# A minibinder against the head-tail connector protein of Andreprevotia chitinilytica

Target sequence: MLECLTPASEALLTLAEARLQCRIDDDDKVQDTLLQILIAAALTQAEAITDRPLLPQTWGYSAEAFPAGDIRLKPDVTAVASVRYTDAAGNAQILPSTAYRIVERRFLRPTTGWPDGTQAAVEFDCGCFTAATLSPALKAWAQVFVATLFANREAINPGVLTELPRTYVDGLLDYLRLGEVG

Starting binder: SDEKIKKYKELIKENGGEEHLDIFEEVIKELEKKEDIIEAVKKFLYKIAESGLDKKLFIFQSLISADIVEEFQQ

Predicted starting complex, target first:
């Protein structure tokens, strides 16, 4: 099982960028909480569309036992914080970092095989960009996404939501899905 | 408020999201703790995305969450 432990603290847009896109004055902070949620929703949707963690975040893998071979994690792994398990005597153990390595930025491979044990747990960091390295296409997509939802924010009514331009929004990310941005 | 939460549960049901009401109720419980509200919403959004909720319902629930968060920050 994979679970998000710490969501990204970086964002596809700053609050200032979101205010500008939504035509909100820089000194008008009344909508900041709404904008933060819309920016977070933009990231989550972009990650669902591209199938990649786009900004630095921390995830946990857990299983009742280690698999026979490599552990499949999220793509774009940047670090492994820990590998833990319960040994046969019932004691909590932490593997040294020399006992494993990341392969293809996604698979956790044991050096000499996984130990016998239960409650295997891996904590790891992932993310293919930082806020400073975001592609222009991804930022443009996020600007459209946030501005569109903001413009329709008072229409929390199913009938109005059918007016959102689905094809336009999804198409902006197609290049990212194909891995054409390197 | 309880009335706004009840209204939003009905809207979720009416829009084919009835099977995801458990996730919505989880986020309400996390917001009631009044800890890191933005982080709680971010984790909730991941749960919605992982549940296979279609894009329209994801957007709809995101807007509902924003409205409720503003109320809890009062």
């Amino acid at each position: 099982m994979l679970e998000c432990l710490t969501p990204a603290s970086e964002a596809l847009l700053t609050l200032a960028e979101a205010r500008l896109q939504c035509r909100i004055d820089d000194d008008d902070k009344v909508q900041d909480t709404l904008l933060q949620i819309l920016i977070a929703a933009a990231l989550t949707q972009a990650e669902a569309i591209t199938d990649r963690p786009l900004l630095p975040q921390t995830w946990g893998y857990s299983a009742e036992a280690f698999p026979a071979g490599d552990i499949r994690l999220k793509p774009d792994v940047t670090a492994v914080a820990s590998v833990r398990y319960t040994d046969a005597a019932g004691n909590a153990q932490i593997l040294p970092s020399t006992a494993y390595r990341i392969v293809e930025r996604r698979f956790l491979r044991p050096t000499t095989g996984w130990p016998d044990g239960t409650q295997a747990a891996v904590e790891f960091d992932c993310g293919c960009f930082t806020a400073a390295t975001l592609s222009p296409a991804l930022k443009a997509w996020a600007q459209v996404f946030v501005a569109t939802l903001f413009a329709n924010r008072e229409a929390i009514n199913p009938g109005v939501l059918t007016e959102l331009p689905r094809t336009y929004v999804d198409g902006l990310l197609d290049y990212l899905r194909l891995g054409e941005v390197g | 408020s309880d009335e706004k939460i009840k209204k939003y549960k009905e809207l979720i049901k009416e829009n084919g999201g009835e099977e995801h009401l458990d996730i919505f109720e989880e986020v309400i419980k996390e917001l009631e703790k009044k800890e890191d509200i933005i982080e709680a919403v971010k984790k909730f959004l991941y749960k919605i995305a992982e549940s296979g909720l279609d894009k329209k319902l994801f957007i709809f629930q995101s807007l509902i969450s924003a409205d409720i968060v503003e109320e809890f920050q009062q």

All structures and binding outcomes here were computed by structure prediction, and none was measured experimentally.

## Helix 4 and its neighbors

Trial 1, E18->Q/I59->H, ranked better than the starting binder and became the working design. Binder position 18, in helix 2, had no stable contact before or after. In helix 4, I59 had rested against target F145, L149 and L164, and histidine kept F145 and L149. Its ring offers a flat face with polar edges, but the contacts do not explain the gain, and neither mutation was tested alone.

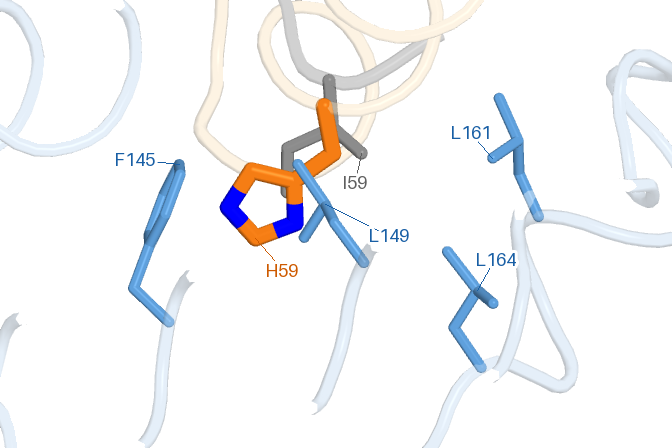
Binder I59->H beside target F145, L149, L161 and L164, with the old side chain gray, the new one orange and target residues blue. Each close-up shows one of several predicted models, with close polar atoms joined by dashes; the description keeps to bonds found in a majority of the models.

In trial 2, F60->I/L63->I came out behind in the prediction and was dropped. In helix 4, F60 had covered target I156 and L161, whereas isoleucine reached only L161. I63 retained leucine's contacts with target L149, R153 and I156. The shorter reach at position 60 is a plausible cause, though not an isolated one.

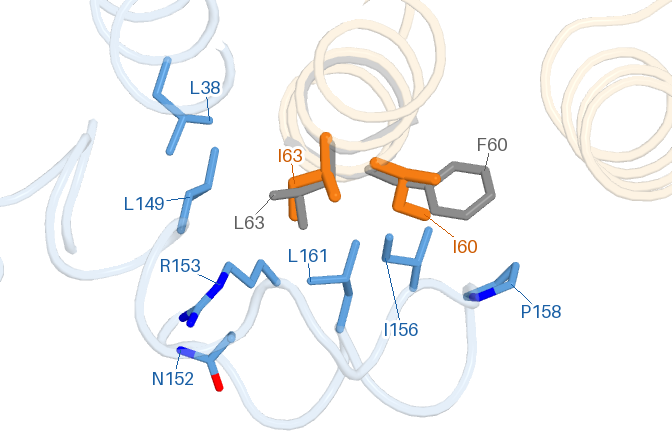
Binder F60->I/L63->I among target L149, R153, I156 and L161.

Trial 3 made L11->I/E50->Q, which ranked better and was carried forward. Binder position 11, in helix 1, touched target P158 either way. In helix 3, Q50 kept glutamate's contact with target W59 and added a hydrogen bond to the backbone of target L2. An amide can donate hydrogen bonds as a carboxylate cannot, which may have helped. Binder H59 also gained a hydrogen bond to target Q45.

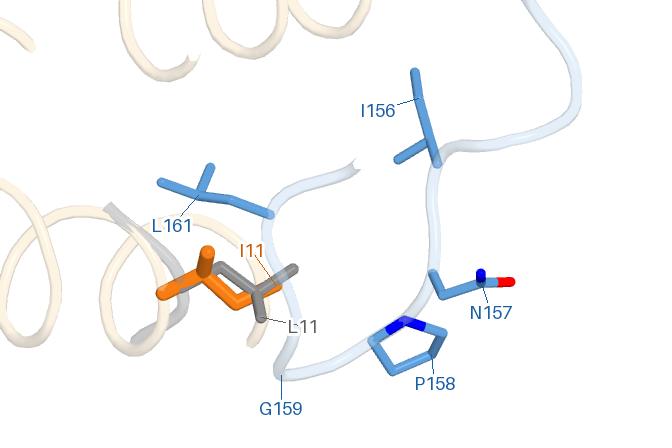
Binder L11->I near target I156, P158 and L161.

## Along helices 3 and 4

Q50->V/E70->N, in trial 4, ranked far worse than the working design. Short, nonpolar V50 lost both target L2 and W59, while N70 in helix 4 only grazed target T33, which glutamate had lain against. The bond from binder H59 to target Q45 also disappeared. The pattern suggests that position 50 benefits from length and a polar tip, although N70 may share the blame.

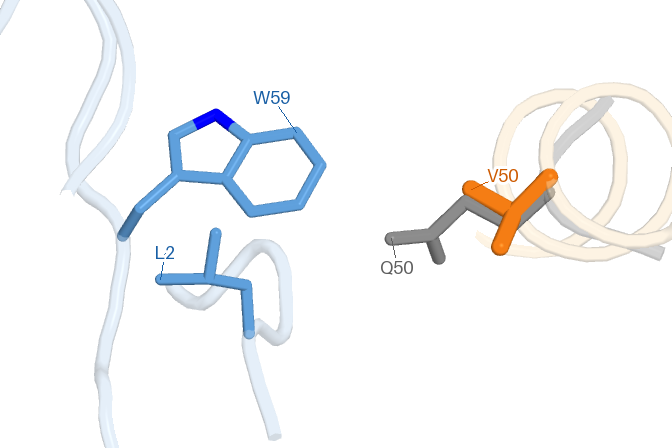
Binder Q50->V beside target L2 and W59.

Trial 5, L45->V/L63->Q, also fell far behind in the prediction. L45 in helix 3 had sat against target A40, A41 and T44, and L63 against target L149, R153 and I156. The mutant could not be placed reliably on the target, so its contacts are unknown. Shortening one leucine and making the other polar may have undermined the hydrophobic center of the interface.

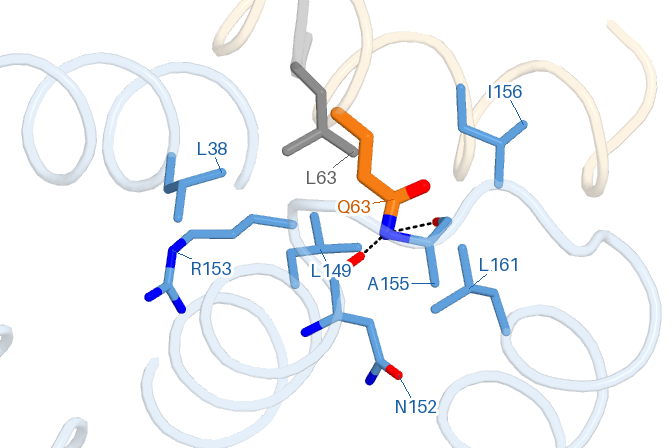
Binder L63->Q with target L149, R153 and I156 nearby.

With S62->V alone, trial 6 came out ahead and supplied the new working design. This helix 4 serine had only brushed target I37 and A41, whereas valine nestled against target A41 and L149. Replacing a hydroxyl with methyl groups probably filled a nonpolar gap. Elsewhere, binder I11 reached target L161 and binder D67 reached target I156, while binder V69 and E70 left target T33.

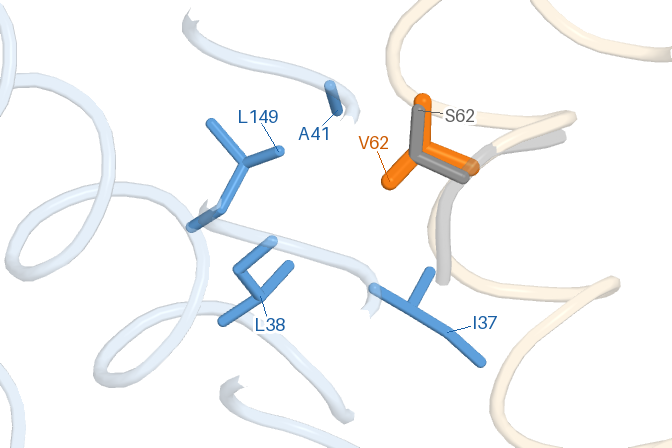
Binder S62->V among target I37, L38, A41 and L149.

## The target's N-terminal segment and helical face

Trial 7 combined E39->I/K43->L in helix 3 and ranked far worse. Binder position 39 touched target P7 as before. K43 had lain along target L5 and P7 and hydrogen-bonded to the L5 backbone; leucine touched target C4 and P7 but lost that bond. A purely nonpolar side chain cannot replace lysine's amino group, which may explain part of the decline.

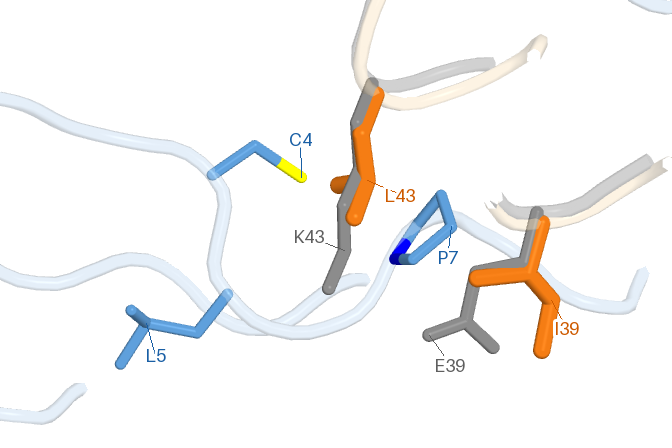
Binder E39->I/K43->L beside target C4, L5 and P7.

In trial 8, A49->M/E70->L ranked worse. A49 in helix 3 had scarcely met target T44, while methionine reached target T44, Q45 and A48. L70 restored contact with target T33. However, binder I11, L45 and K56 lost target L161, A40 and T162, respectively. The added bulk may have shifted the binder, gaining local contact at the expense of fit elsewhere.

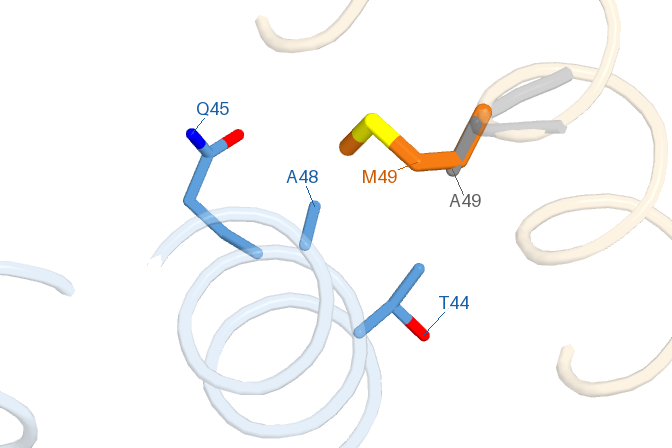
Binder A49->M against target T44, Q45 and A48.

The prediction put trial 9, K55->S, behind the working design. K55 in helix 4 had formed a salt bridge with target D170, whereas serine only skimmed target Q45 and R166. Losing the length and positive charge needed for that bridge is the likely cause. Binder Y46 also lost target T44, and binder H59 its bond to target Q45.

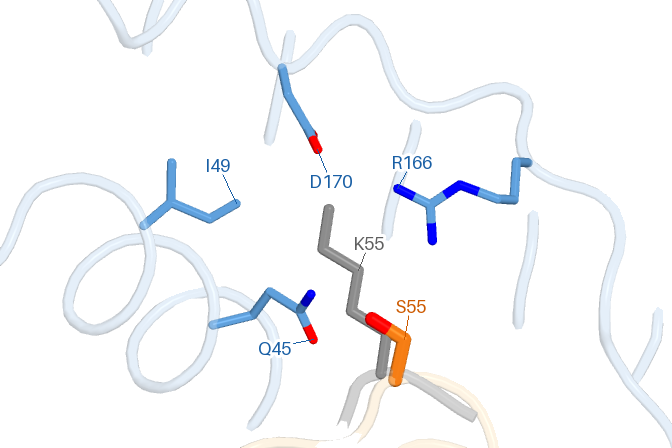
Binder K55->S near target Q45, R166 and D170.

For trial 10, V41->A/K43->L came out far behind. In helix 3, V41 had leaned on target I37, which the smaller alanine hardly reached. L43 again lost the backbone bond to target L5, and binder V62 slipped away from target L149. Either the reduced nonpolar contact or the missing bond could have contributed.

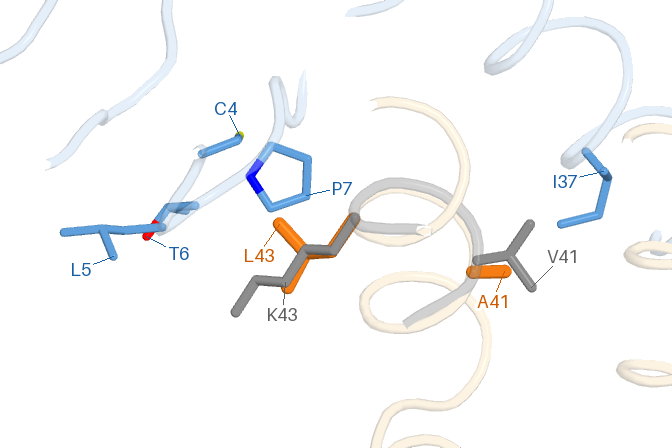
Binder V41->A/K43->L with target C4, L5, P7 and I37.

## Around target I156 and L161

Trial 11 tested F60->M alone, and it ranked worse. Binder F60 had contacted target I156 and L161, but methionine made only glancing contact with them. Binder I11 and K56 also lost target L161 and T162, respectively. A broad, rigid ring apparently supports this target loop better than a flexible chain does, consistent with the isoleucine variant in trial 2.

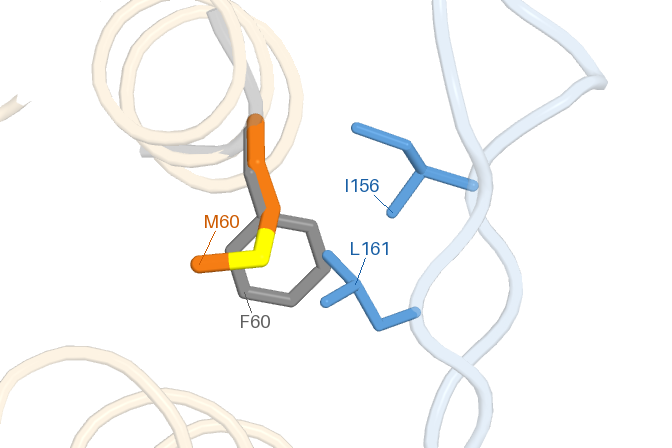
Binder F60->M beside target I156 and L161.

F60->M/Q73->E, in trial 12, likewise came out behind the working design. Binder M60 kept target L161 but lost I156. Near the end of helix 4, E73 preserved glutamine's hydrogen bond to target T33 and rested against that residue too. This evidently did not make up for the missing ring.

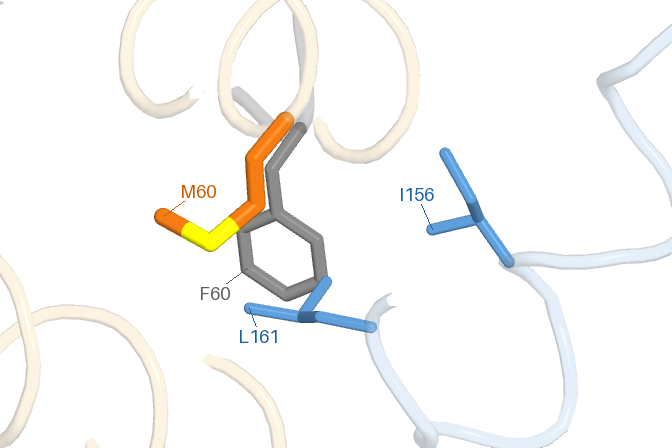
Binder F60->M with target I156 and L161.

In trial 13, L63->D ranked far worse. Binder L63 had lain against target R153 and I156; aspartate formed a salt bridge with R153 but lost I156. Stripping water from a carboxylate in largely nonpolar surroundings probably cost more than the bridge returned. A target arginine does not always call for an acidic partner, since its hydrocarbon stem is also a packing surface.

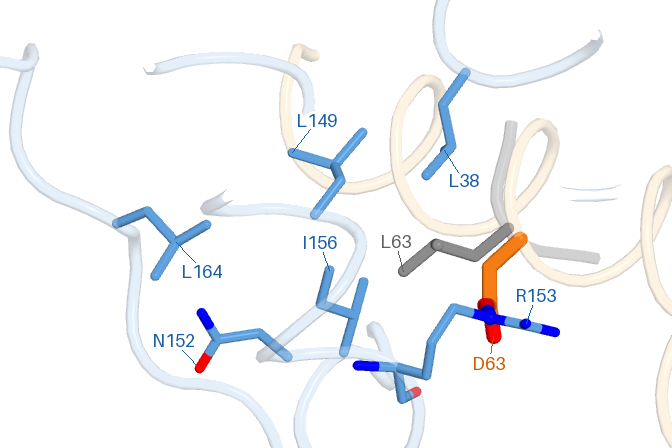
Binder L63->D among target L149, R153 and I156.

## Helix 3 and the target's backbone

Trial 14 paired K43->L/A49->M and came out behind in the prediction. Binder L43 again traded target L5 and its backbone bond for target C4. Binder M49 reached target T44 and A48, while binder Y46 lost T44. Extra nonpolar contact apparently failed to offset these losses, though the mutations' separate effects are unknown.

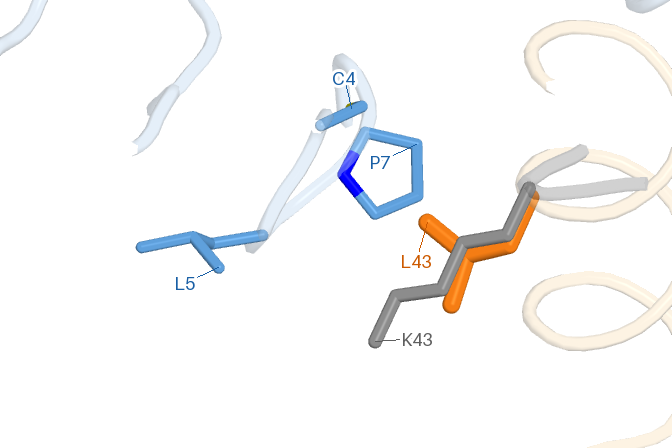
Binder K43->L beside target C4, L5 and P7.

Trial 15, K43->L/F60->M, ranked far worse than the working design. Binder L43 lacked the bond to target L5, and binder M60 held target L161 without I156. Because F60->M alone had fallen less far, this comparison points to a cost of K43->L itself, plausibly the lost backbone bond.

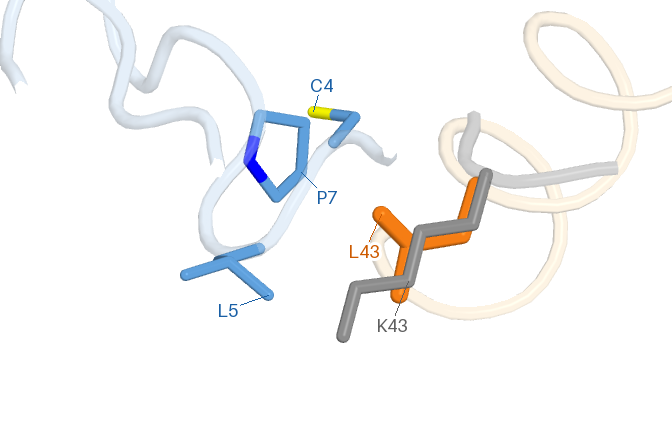
Binder K43->L near target C4, L5 and P7.

## What the target asks of a binder

The best design was that of trial 6, carrying L11->I/E18->Q/E50->Q/I59->H/S62->V. It ranked far better than the starting binder, with a confidently predicted interface.

Final binder: SDEKIKKYKEIIKENGGQEHLDIFEEVIKELEKKEDIIEAVKKFLYKIAQSGLDKKLFHFQVLISADIVEEFQQ

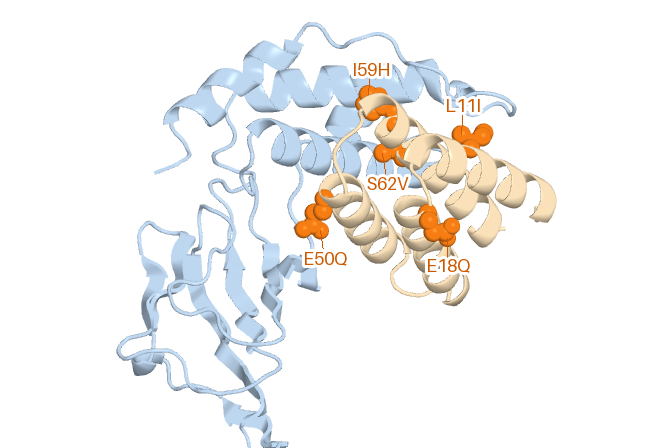
The final complex, with the target pale blue, the binder pale orange and side chains that differ from the start as orange spheres.

The predictions favor a closely fitted, mostly nonpolar center. Binder position 60 is best served by an aromatic ring against target I156 and L161, position 63 by leucine against target R153 and I156, and position 62 by a small hydrophobe between target A41 and L149. Binder V41, L45 and H59 extend this surface, although they were changed only in pairs with other positions.

Around that center, the predictions favor side chains with reach and a polar tip: binder K43 for the target L5 backbone, Q50 for the target L2 backbone, K55 for target D170 and H59 for target Q45. Binder Y46, which hydrogen-bonded to target E47 and Q57, and F58, which lay against target A41 and T44, also carried the modelled interface but were never varied.

The predictions argue against replacing the ring at binder position 60 with isoleucine or methionine, placing an acid at 63, or removing the lysines at 43 and 55. More tentatively, they disfavor valine at 50 and extra bulk at 49.